The target is a helix-turn-helix type 11 domain-containing protein from Marinifilum: MNYEEFLKRMIYLKELIEKERTGTPEELANKLHISKSSVYRSINLLKNVGIPVDYSRAKGSYYLKKKKD

The starting binder is an antibody Fv with a heavy chain (HC) and a light chain (LC): VH: EVQLVESGGGLVQPGGSLRLSCAASGFTFSDYAMNWVRQAPGKGLEWVGQIFEKFNRSTTHYAESVKGRFTISRDDSKNSLYLQMNSLKTEDTAVYYCARIPNSGDRSMYWGQGTTVTVSS VL: DIVMTQTPLSLSVTPGQPASISCKSSQSLPPLFGKILINWVLQKPGQSPQRLIYEVSTRESGVPDRFSGSGSGTDFTLKISRVEAEDVGVYYCMQSLGDWTFGQGTKLEIK

A model of the two together, with the target as the first chain:
């Protein structure tokens, strides 16, 4: 996968997180057509760029923690 | 004060095994992904692998040169990161550093002092 | 895989003079959420690496303002406006998108 395709996927991932529509890590892997391992890498990269991602068991989705940064 | 201290380096024969440790203090270790980076004598820095925090299921990823031979693990109750090295080769001779991967909580990058592994007959 | 290529590999500089180090990536690195994950790391003689610059141009806390970073696309530059004796060491550019990929390093020496 080239860098441009990777960037498009990261943008889409962030949109899903904002809307709280990622599903579980396995469901998200299926939506993005990547492995669960790649899902965890992608989430870690979002955190590395300062995006405050968390997971809600009640909603079965990743979401953004409320943060003023 | 954030500190990372590697230990466990030494002299080992080709085909041998060695386990490195990295002791963390001064921060919430369980919140951070960690890298191992090595530096062969007189050479540049080379990424070895990473382990994510518990939030990301402590998943691991490795450089192709070490995949299948090295295993990264962590014990959050002991604030410790580990590198198990098996089937060692002379080209694995290096100083091994642990490094904290920055995140949204703290954007700072920290490195340990390194521990030396020598693989020689 | 992204390859990072530094030039020059060695510099010898008179104190007080400027220095410039180039780093080129094998693929374009457009911003990810407004950020380009290019870092500059210094390893002083006998010491562990330390990060000087992240996100192309942001200085780490405590790094003097004589260090500056710039660049976009494939071309990134570290500049030291006036080199001091304490600046000796090996400088690495590094991308941090996932795994860390380092350039070959640039050794800075005082003439």
């Amino acid at each position: 996968m080239n860098y441009e395709e990777f960037l498009k996927r990261m943008i889409y991932l962030k949109e899903l997180i904002e809307k709280e529509r990622t599903g579980t890590p396995e469901e998200l892997a299926n939506k993005l057509h990547i492995s669960k391992s790649s899902v965890y890498r992608s989430i870690n990269l979002l955190k590395n760029v300062g995006i405050p991602v968390d997971y809600s068991r009640a909603k079965g989705s990743y979401y953004l923690k409320k943060k003023k940064d | 004060e954030v500190q990372l201290v590697e230990s466990g380096g030494g002299l080992v024969q080709p085909g041998g095994s060695l386990r490195l440790s990295c002791a963390a203090s001064g921060f919430t270790f369980s919140d951070y992904a960690m890298n191992w980076v090595r530096q062969a004598p007189g050479k540049g820095l080379e990424w070895v692998g990473q382990i994510f925090e518990k939030f990301n299921r402590s998943t691991t990823h490795y450089a192709e040169s070490v995949k299948g031979r090295f295993t990264i693990s962590r014990d959050d109750s002991k604030n410790s990161l580990y590198l198990q090295m098996n089937s060692l080769k002379t080209e694995d001779t290096a100083v091994y550093y642990c490094a904290r991967i920055p995140n949204s909580g703290d954007r700072s990058m920290y490195w340990g002092q390194g521990t030396t592994v020598t693989v020689s007959s | 895989d992204i390859v990072m290529t530094q030039t020059p590999l060695s510099l010898s500089v008179t104190p007080g003079q400027p220095a410039s180090i180039s780093c080129k990536s094998s693929q374009s690195l457009p911003p990810l959420f407004g950020k380009i994950l290019i870092n500059w790391v210094l390893q002083k003689p006998g010491q562990s690496p330390q990060r000087l610059i992240y996100e192309v141009s942001t200085r780490e806390s405590g790094v003097p303002d004589r260090f500056s970073g710039s660049g976009s696309g494939t071309d990134f530059t570290l500049k030291i406006s006036r080199v001091e004796a304490e600046d000796v060491g090996v400088y690495y550019c590094m991308q941090s998108l996932g795994d860390w990929t380092f350039g070959q390093g640039t050794k800075l020496e005082i003439k």

The site centers on two helical stretches of the target, Y3 to K14 and S37 to V49, along with the loop and strands that follow. The binder's CDR-H2 loop covers Y40, R41, N44 and K47, while CDR-H3 meets the backbone at K47. CDR-L1 and CDR-L3 lie across a greasier patch that includes Y3, L7, M10, L45 and V49.

Binder residues always carry HC or LC, and bare residue names belong to the target. Numbering runs sequentially along each chain, without an antibody scheme. All structures and binding changes here are computed by a model, not measured. The starting design is the current lead until a variant beats it.

Does pairing HC F52R with HC F55Y affect binding? It seems to: predicted binding weakens. HC F52 lay against Y40, R41 and N44, whereas arginine keeps only N44, with a hydrogen bond. HC F55 nestled among I43, K47 and the strand residues V53, D54, Y55 and Y62, but tyrosine finds no stable partner. The backbone bond from HC S104 to K47 also goes, so several losses may contribute.

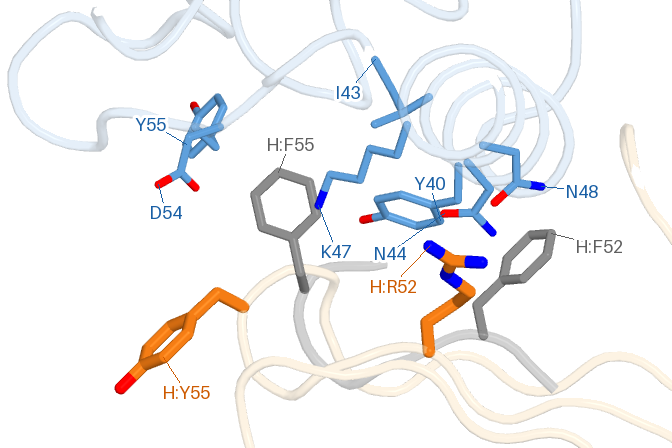
HC F52R and HC F55Y near Y40, N44, K47 and D54, with old side chains in gray, new ones in orange and target residues in blue. In every panel, a dashed line is a polar contact in that particular model; only those that persist from model to model count as bonds in the text.

Do HC F55Y and HC N56Y leave the target bound more firmly than the current lead does? No, far less firmly, the model predicts. The original residues touched Y40 and the patch around I43 and Y62, but this variant cannot be placed reliably. Adjacent tyrosines might crowd the loop, though there are no dependable contacts to confirm it.

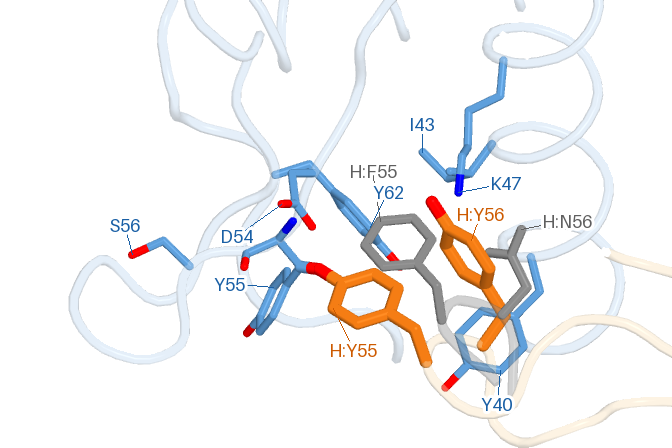
HC F55Y and HC N56Y with Y40, I43, K47, D54 and Y62.

Would a variant with LC S28Y and LC K35L bind less well than the current lead? Yes, it is expected to. LC S28 only grazed Y3, and tyrosine makes no lasting contact. LC K35 rested against V49, which leucine hardly reaches. HC R107 picks up G50, but apparently that does not compensate.

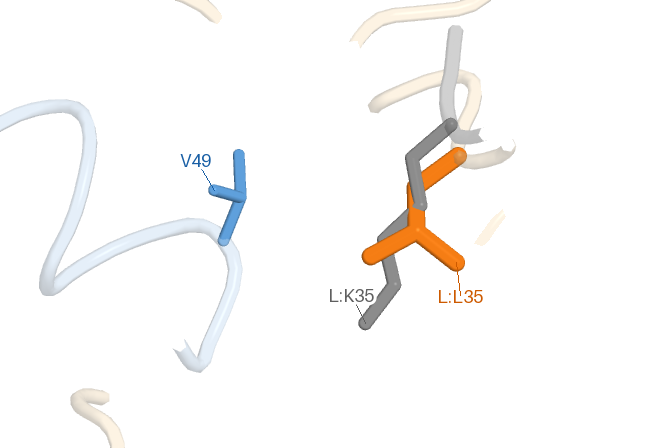
LC K35L beside V49.

After HC F52T and HC F55Q, how well does the antibody bind? Less well than before, by prediction. Glutamine trades the broad aromatic contact of HC F55 for hydrogen bonds to K47 and D54. The small threonine lets go of Y40 and R41 and only brushes N44. The new polar bonds may not repay the loss of both rings.

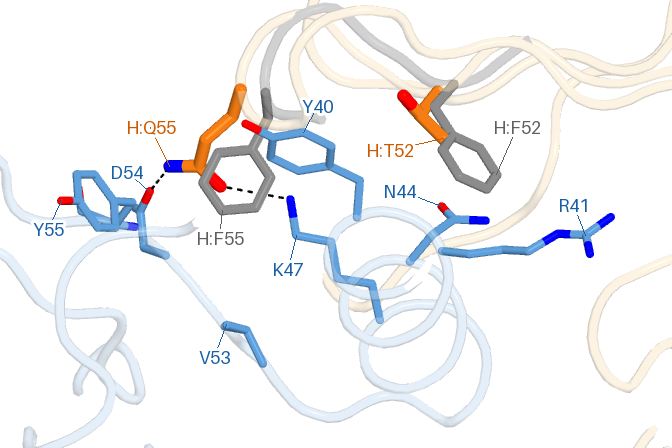
HC F52T and HC F55Q among Y40, R41, N44, K47 and D54.

Do HC I101E and LC P31Q make a difference? They seem to: modelled binding improves, and this variant becomes the current lead. HC I101 scarcely reached N48, while glutamate hydrogen-bonds to N44 and N48. These asparagines sit a helical turn apart, and their amides are natural donors for a carboxylate. LC position 31 skims L7 before and after, so the glutamate is the likelier cause, although the two mutations are not tested apart.

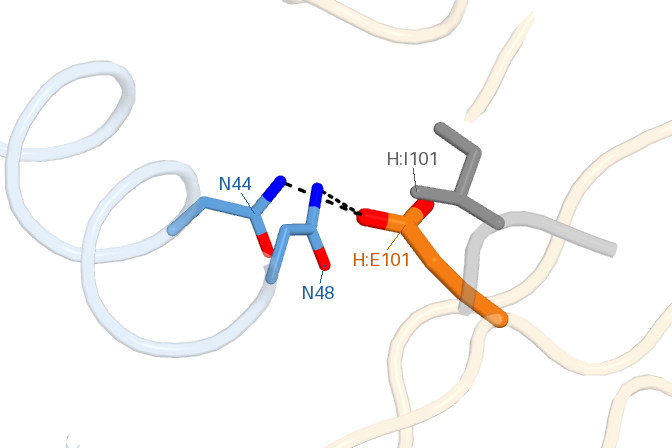
HC I101E facing N44 and N48.

Is the target held more firmly with HC F52L and HC F55Q? Yes, more firmly in the prediction, and both mutations join the current lead. Glutamine again hydrogen-bonds to K47 and D54, but this time its partner, leucine, preserves the contacts with Y40, R41 and N44. Nearby, HC Q50 replaces HC H61 in bonding to R41. The contrast with threonine suggests that nonpolar bulk helps at HC position 52, though the background has changed too.

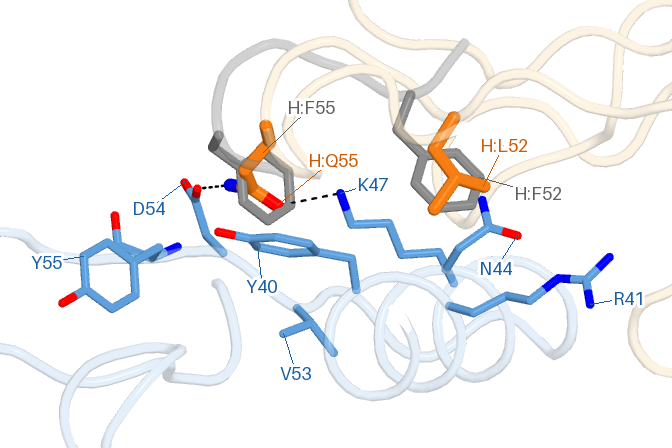
HC F52L and HC F55Q among Y40, R41, N44, K47 and D54.

Would HC L52D with LC P30S bind less well than the current lead? Yes, predicted binding is far weaker. The leucine covered Y40, R41 and N44, and the proline touched Y3 and L7. No trustworthy arrangement emerges for the variant, so any explanation is tentative: burying aspartate may be costly, and serine may loosen CDR-L1.

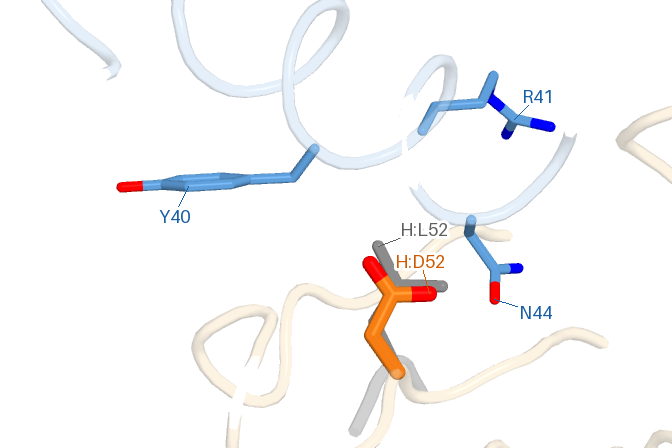
HC L52D with Y40, R41 and N44.

How does binding look after HC E53D and LC G98L? Better than before, according to the model, so both are carried forward. The shorter aspartate gives up a hydrogen bond to N44 but keeps the salt bridge to K47. In CDR-L3, glycine offered R41 only a glancing contact, while leucine settles against M1, F6 and R41. HC H61 also regains its bond to R41. Filling that space with a nonpolar side chain plausibly helps, though the pair shares the credit.

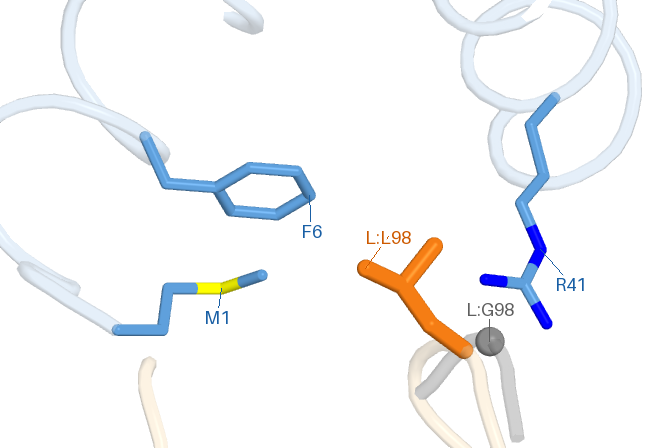
LC G98L next to M1, F6 and R41.

Does combining HC L52T with LC P30R change binding? It appears to: computed binding drops sharply. Arginine forms a salt bridge with E4, touches L7 and has a backbone hydrogen bond to Y3, which all looks attractive. But the proline's snug contact with Y3 is gone, and threonine abandons Y40 and R41. HC H61 also loses its bond to R41, LC Q27 leaves Y3, and LC L98 leaves M1. A new charge pair seems to be poor payment for such scattered losses.

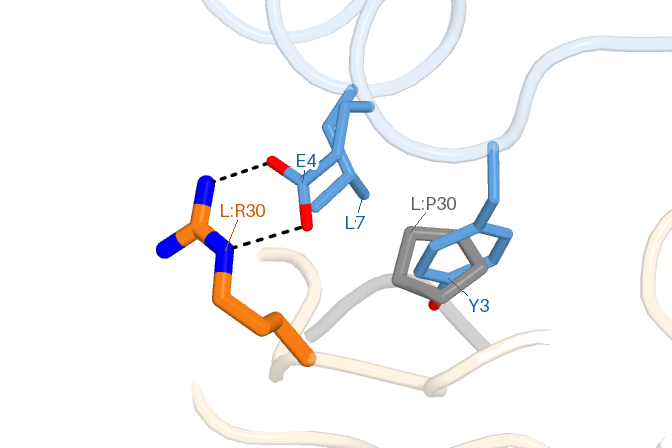
LC P30R near Y3, E4 and L7, with the old binder laid onto the new pose.

Do HC D53N and LC Q27E tighten the hold on the target? No, the predicted hold is about as firm, and the current lead stays. Neutral asparagine loses the salt bridge to K47, while glutamate leans on Y3 as glutamine did. Either that bridge is worth little here or the two changes offset each other.

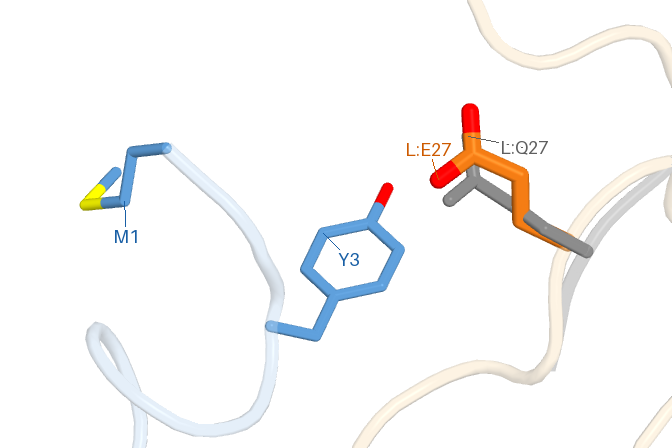
LC Q27E beside M1 and Y3.

Would the variant with HC E101D and LC P30N bind less well? Yes, less well in the model. Aspartate still bonds to N48 but no longer to N44, probably because it is one carbon shorter. The new asparagine stays against Y3, with a backbone hydrogen bond, yet HC H61 loses its bond to R41 and LC L98 slips off M1. Shorter reach and the missing proline could both matter.

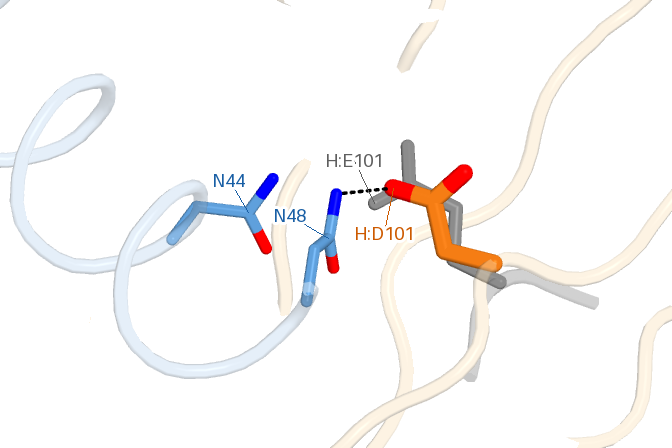
HC E101D facing N44 and N48.

With LC S28N and LC F33Y in place, how well does it bind? The model expects about the same as before, so neither is kept. LC position 28 remains at the fringe of Y3. Tyrosine retains the phenylalanine's contacts with K14, L46 and I51, exchanges I11 for M10 and V49, and hydrogen-bonds to the M10 backbone. This mostly nonpolar patch seems to accept either ring.

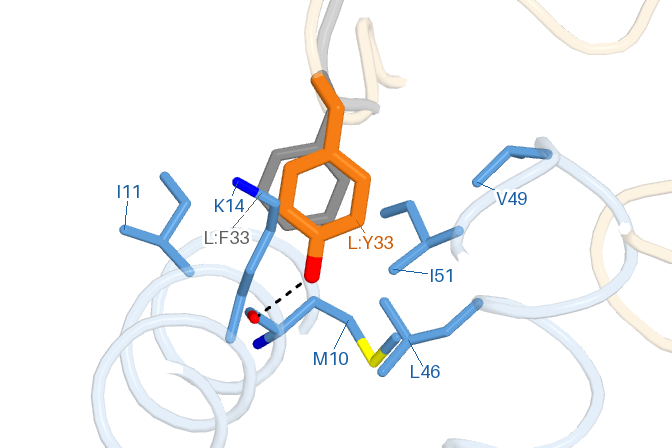
LC F33Y among M10, I11, K14, L46, V49 and I51.

Do HC R107K and LC K35R affect binding? They don't appear to in the prediction, and the current lead stands. HC R107 bonded to the N48 backbone and lay against G50, whereas lysine merely skirts that stretch. Meanwhile LC R35 stays on V49 and adds a bond to its backbone. A loss and a gain at the same helix end may cancel.

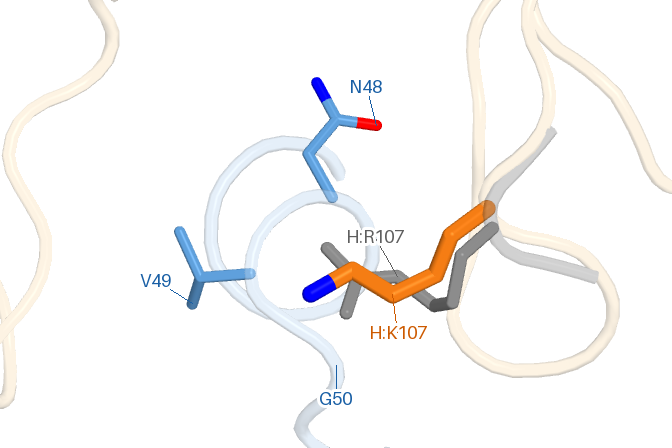
HC R107K near N48, V49 and G50.

Do HC L52T and HC N56Q leave the target more firmly bound? No, about as firmly by computation, and they are set aside. Threonine again gives up Y40 and R41. Glutamine keeps the asparagine's contacts with Y40 and I43 and reaches Y62 with a hydrogen bond, while HC Q55 gains Y55 and HC P102 gains N48. These additions may make up for the smaller side chain at HC position 52.

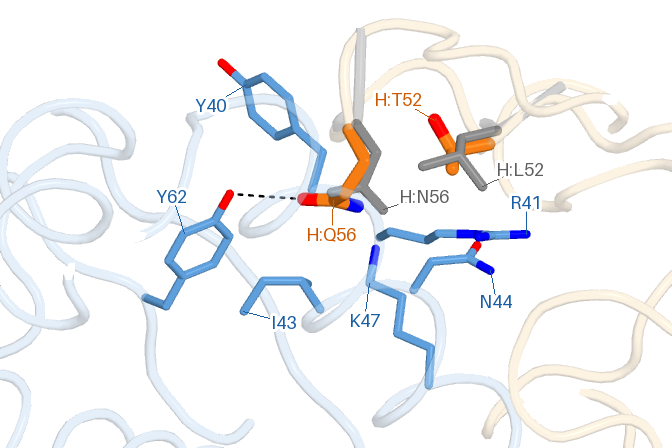
HC L52T and HC N56Q with Y40, R41, I43, N44 and Y62.

Would HC R57A with LC Q31K bind less well than the current lead? No, it is predicted to bind about as well, which leaves the lead unchanged. Alanine still touches Y40, suggesting that the arginine's long charged end adds little. LC position 31 remains on the edge of L7, as it was with proline and glutamine.

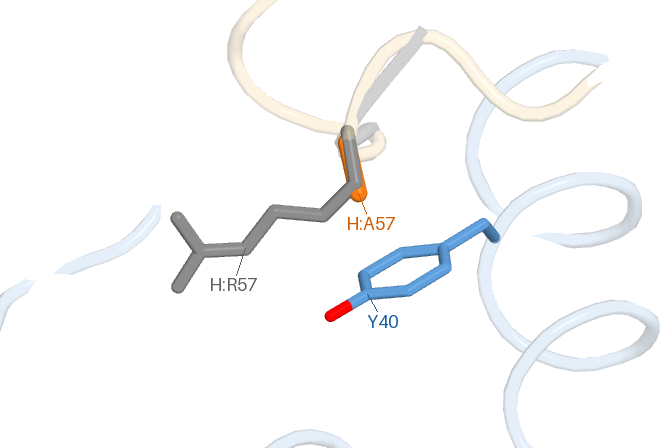
HC R57A beside Y40.

After HC E101L and LC F33K, how well is the target bound? Far less well, the model says. Leucine cannot make the glutamate's hydrogen bonds to N44 and N48. Lysine keeps I51 but loses the ring's contacts with I11, K14 and L46, and it brings a positive charge to a greasy patch bordered by K14. Both swaps look chemically mismatched, and their costs cannot be separated.

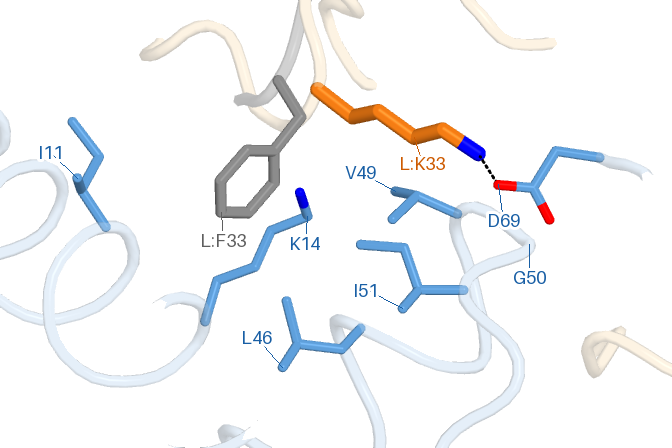
LC F33K with I11, K14, L46, V49 and I51.

Does HC D53T together with LC F33K alter binding? It seems to: predicted binding weakens greatly. Threonine loses the salt bridge to K47, and lysine again holds only I51. Since losing that bridge was tolerated in the HC D53N variant, suspicion falls mainly on the missing aromatic ring, though LC F33K is never tested alone.

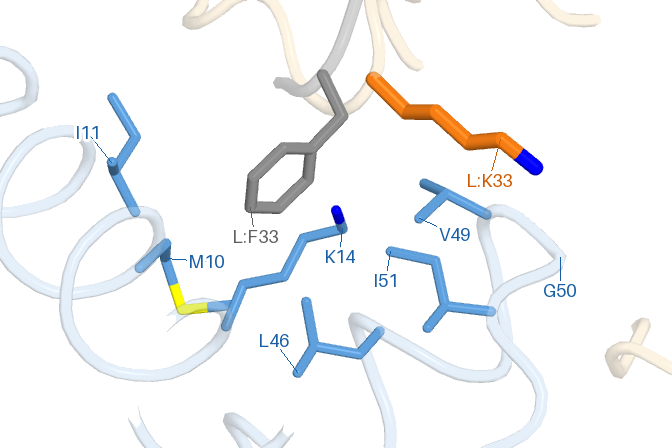
LC F33K among M10, I11, K14, L46 and I51.

Do HC S104F and LC K35L give a firmer grip than the current lead has? No, the modelled grip is much the same, and neither is adopted. Phenylalanine keeps the serine's backbone bond to K47 and its contacts with G50 and P52, and it spreads onto K47, I51 and K65. Leucine rests on V49 as lysine did. The contacts do not explain why the wider footprint brings no gain.

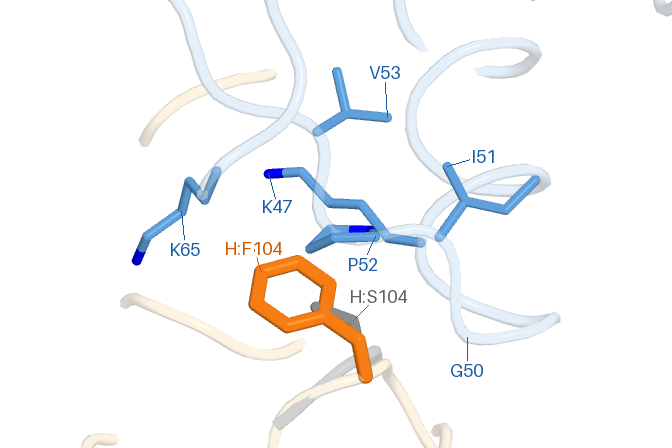
HC S104F near K47, G50, I51, P52 and K65.

The best design overall carries HC F52L, HC E53D, HC F55Q, HC I101E, LC P31Q and LC G98L. It is predicted to bind far better than the start, with a confidently modelled interface.

Its sequence is: VH: EVQLVESGGGLVQPGGSLRLSCAASGFTFSDYAMNWVRQAPGKGLEWVGQILDKQNRSTTHYAESVKGRFTISRDDSKNSLYLQMNSLKTEDTAVYYCAREPNSGDRSMYWGQGTTVTVSS VL: DIVMTQTPLSLSVTPGQPASISCKSSQSLPQLFGKILINWVLQKPGQSPQRLIYEVSTRESGVPDRFSGSGSGTDFTLKISRVEAEDVGVYYCMQSLLDWTFGQGTKLEIK

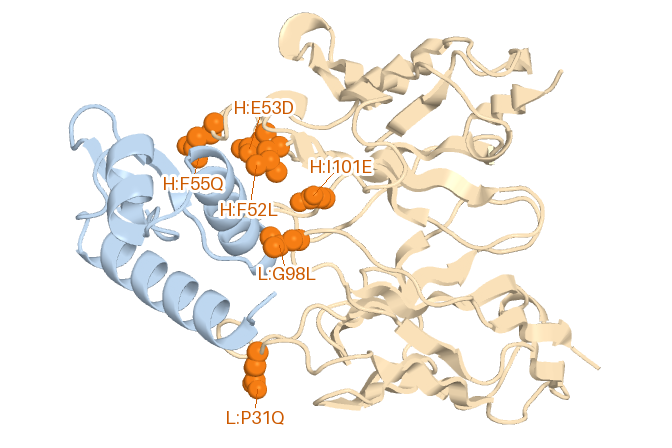
The whole final complex, with the target in pale blue, the binder in pale orange and side chains that differ from the start as orange spheres.

So what does this target want from a binder? On its nonpolar side, the predictions favor an aromatic ring at LC position 33, either phenylalanine or tyrosine, against K14, L46 and I51. They also favor leucine at LC position 98, reaching M1, F6 and R41. LC P30 looks worth keeping beside Y3, since every variant that replaces it fares worse, though each carries a second mutation.

Along the helix from Y40 to N48 and the neighboring strand, the predictions favor well-placed polar groups: glutamate at HC position 101 to span N44 and N48, and glutamine at HC position 55 for K47 and D54. That glutamine does well alongside leucine at HC position 52, which covers Y40 and R41. Threonine there breaks even only when paired with HC N56Q. HC positions 53, 57 and 104 and LC position 31 appear more forgiving.

The predictions disfavor variants with a charge at HC position 52, tyrosine at HC position 55, lysine at LC position 33, or a shorter or nonpolar side chain at HC position 101. Extra contacts alone do not reliably help. The favored designs keep the greasy patches covered and give the target's polar groups partners long enough to reach them.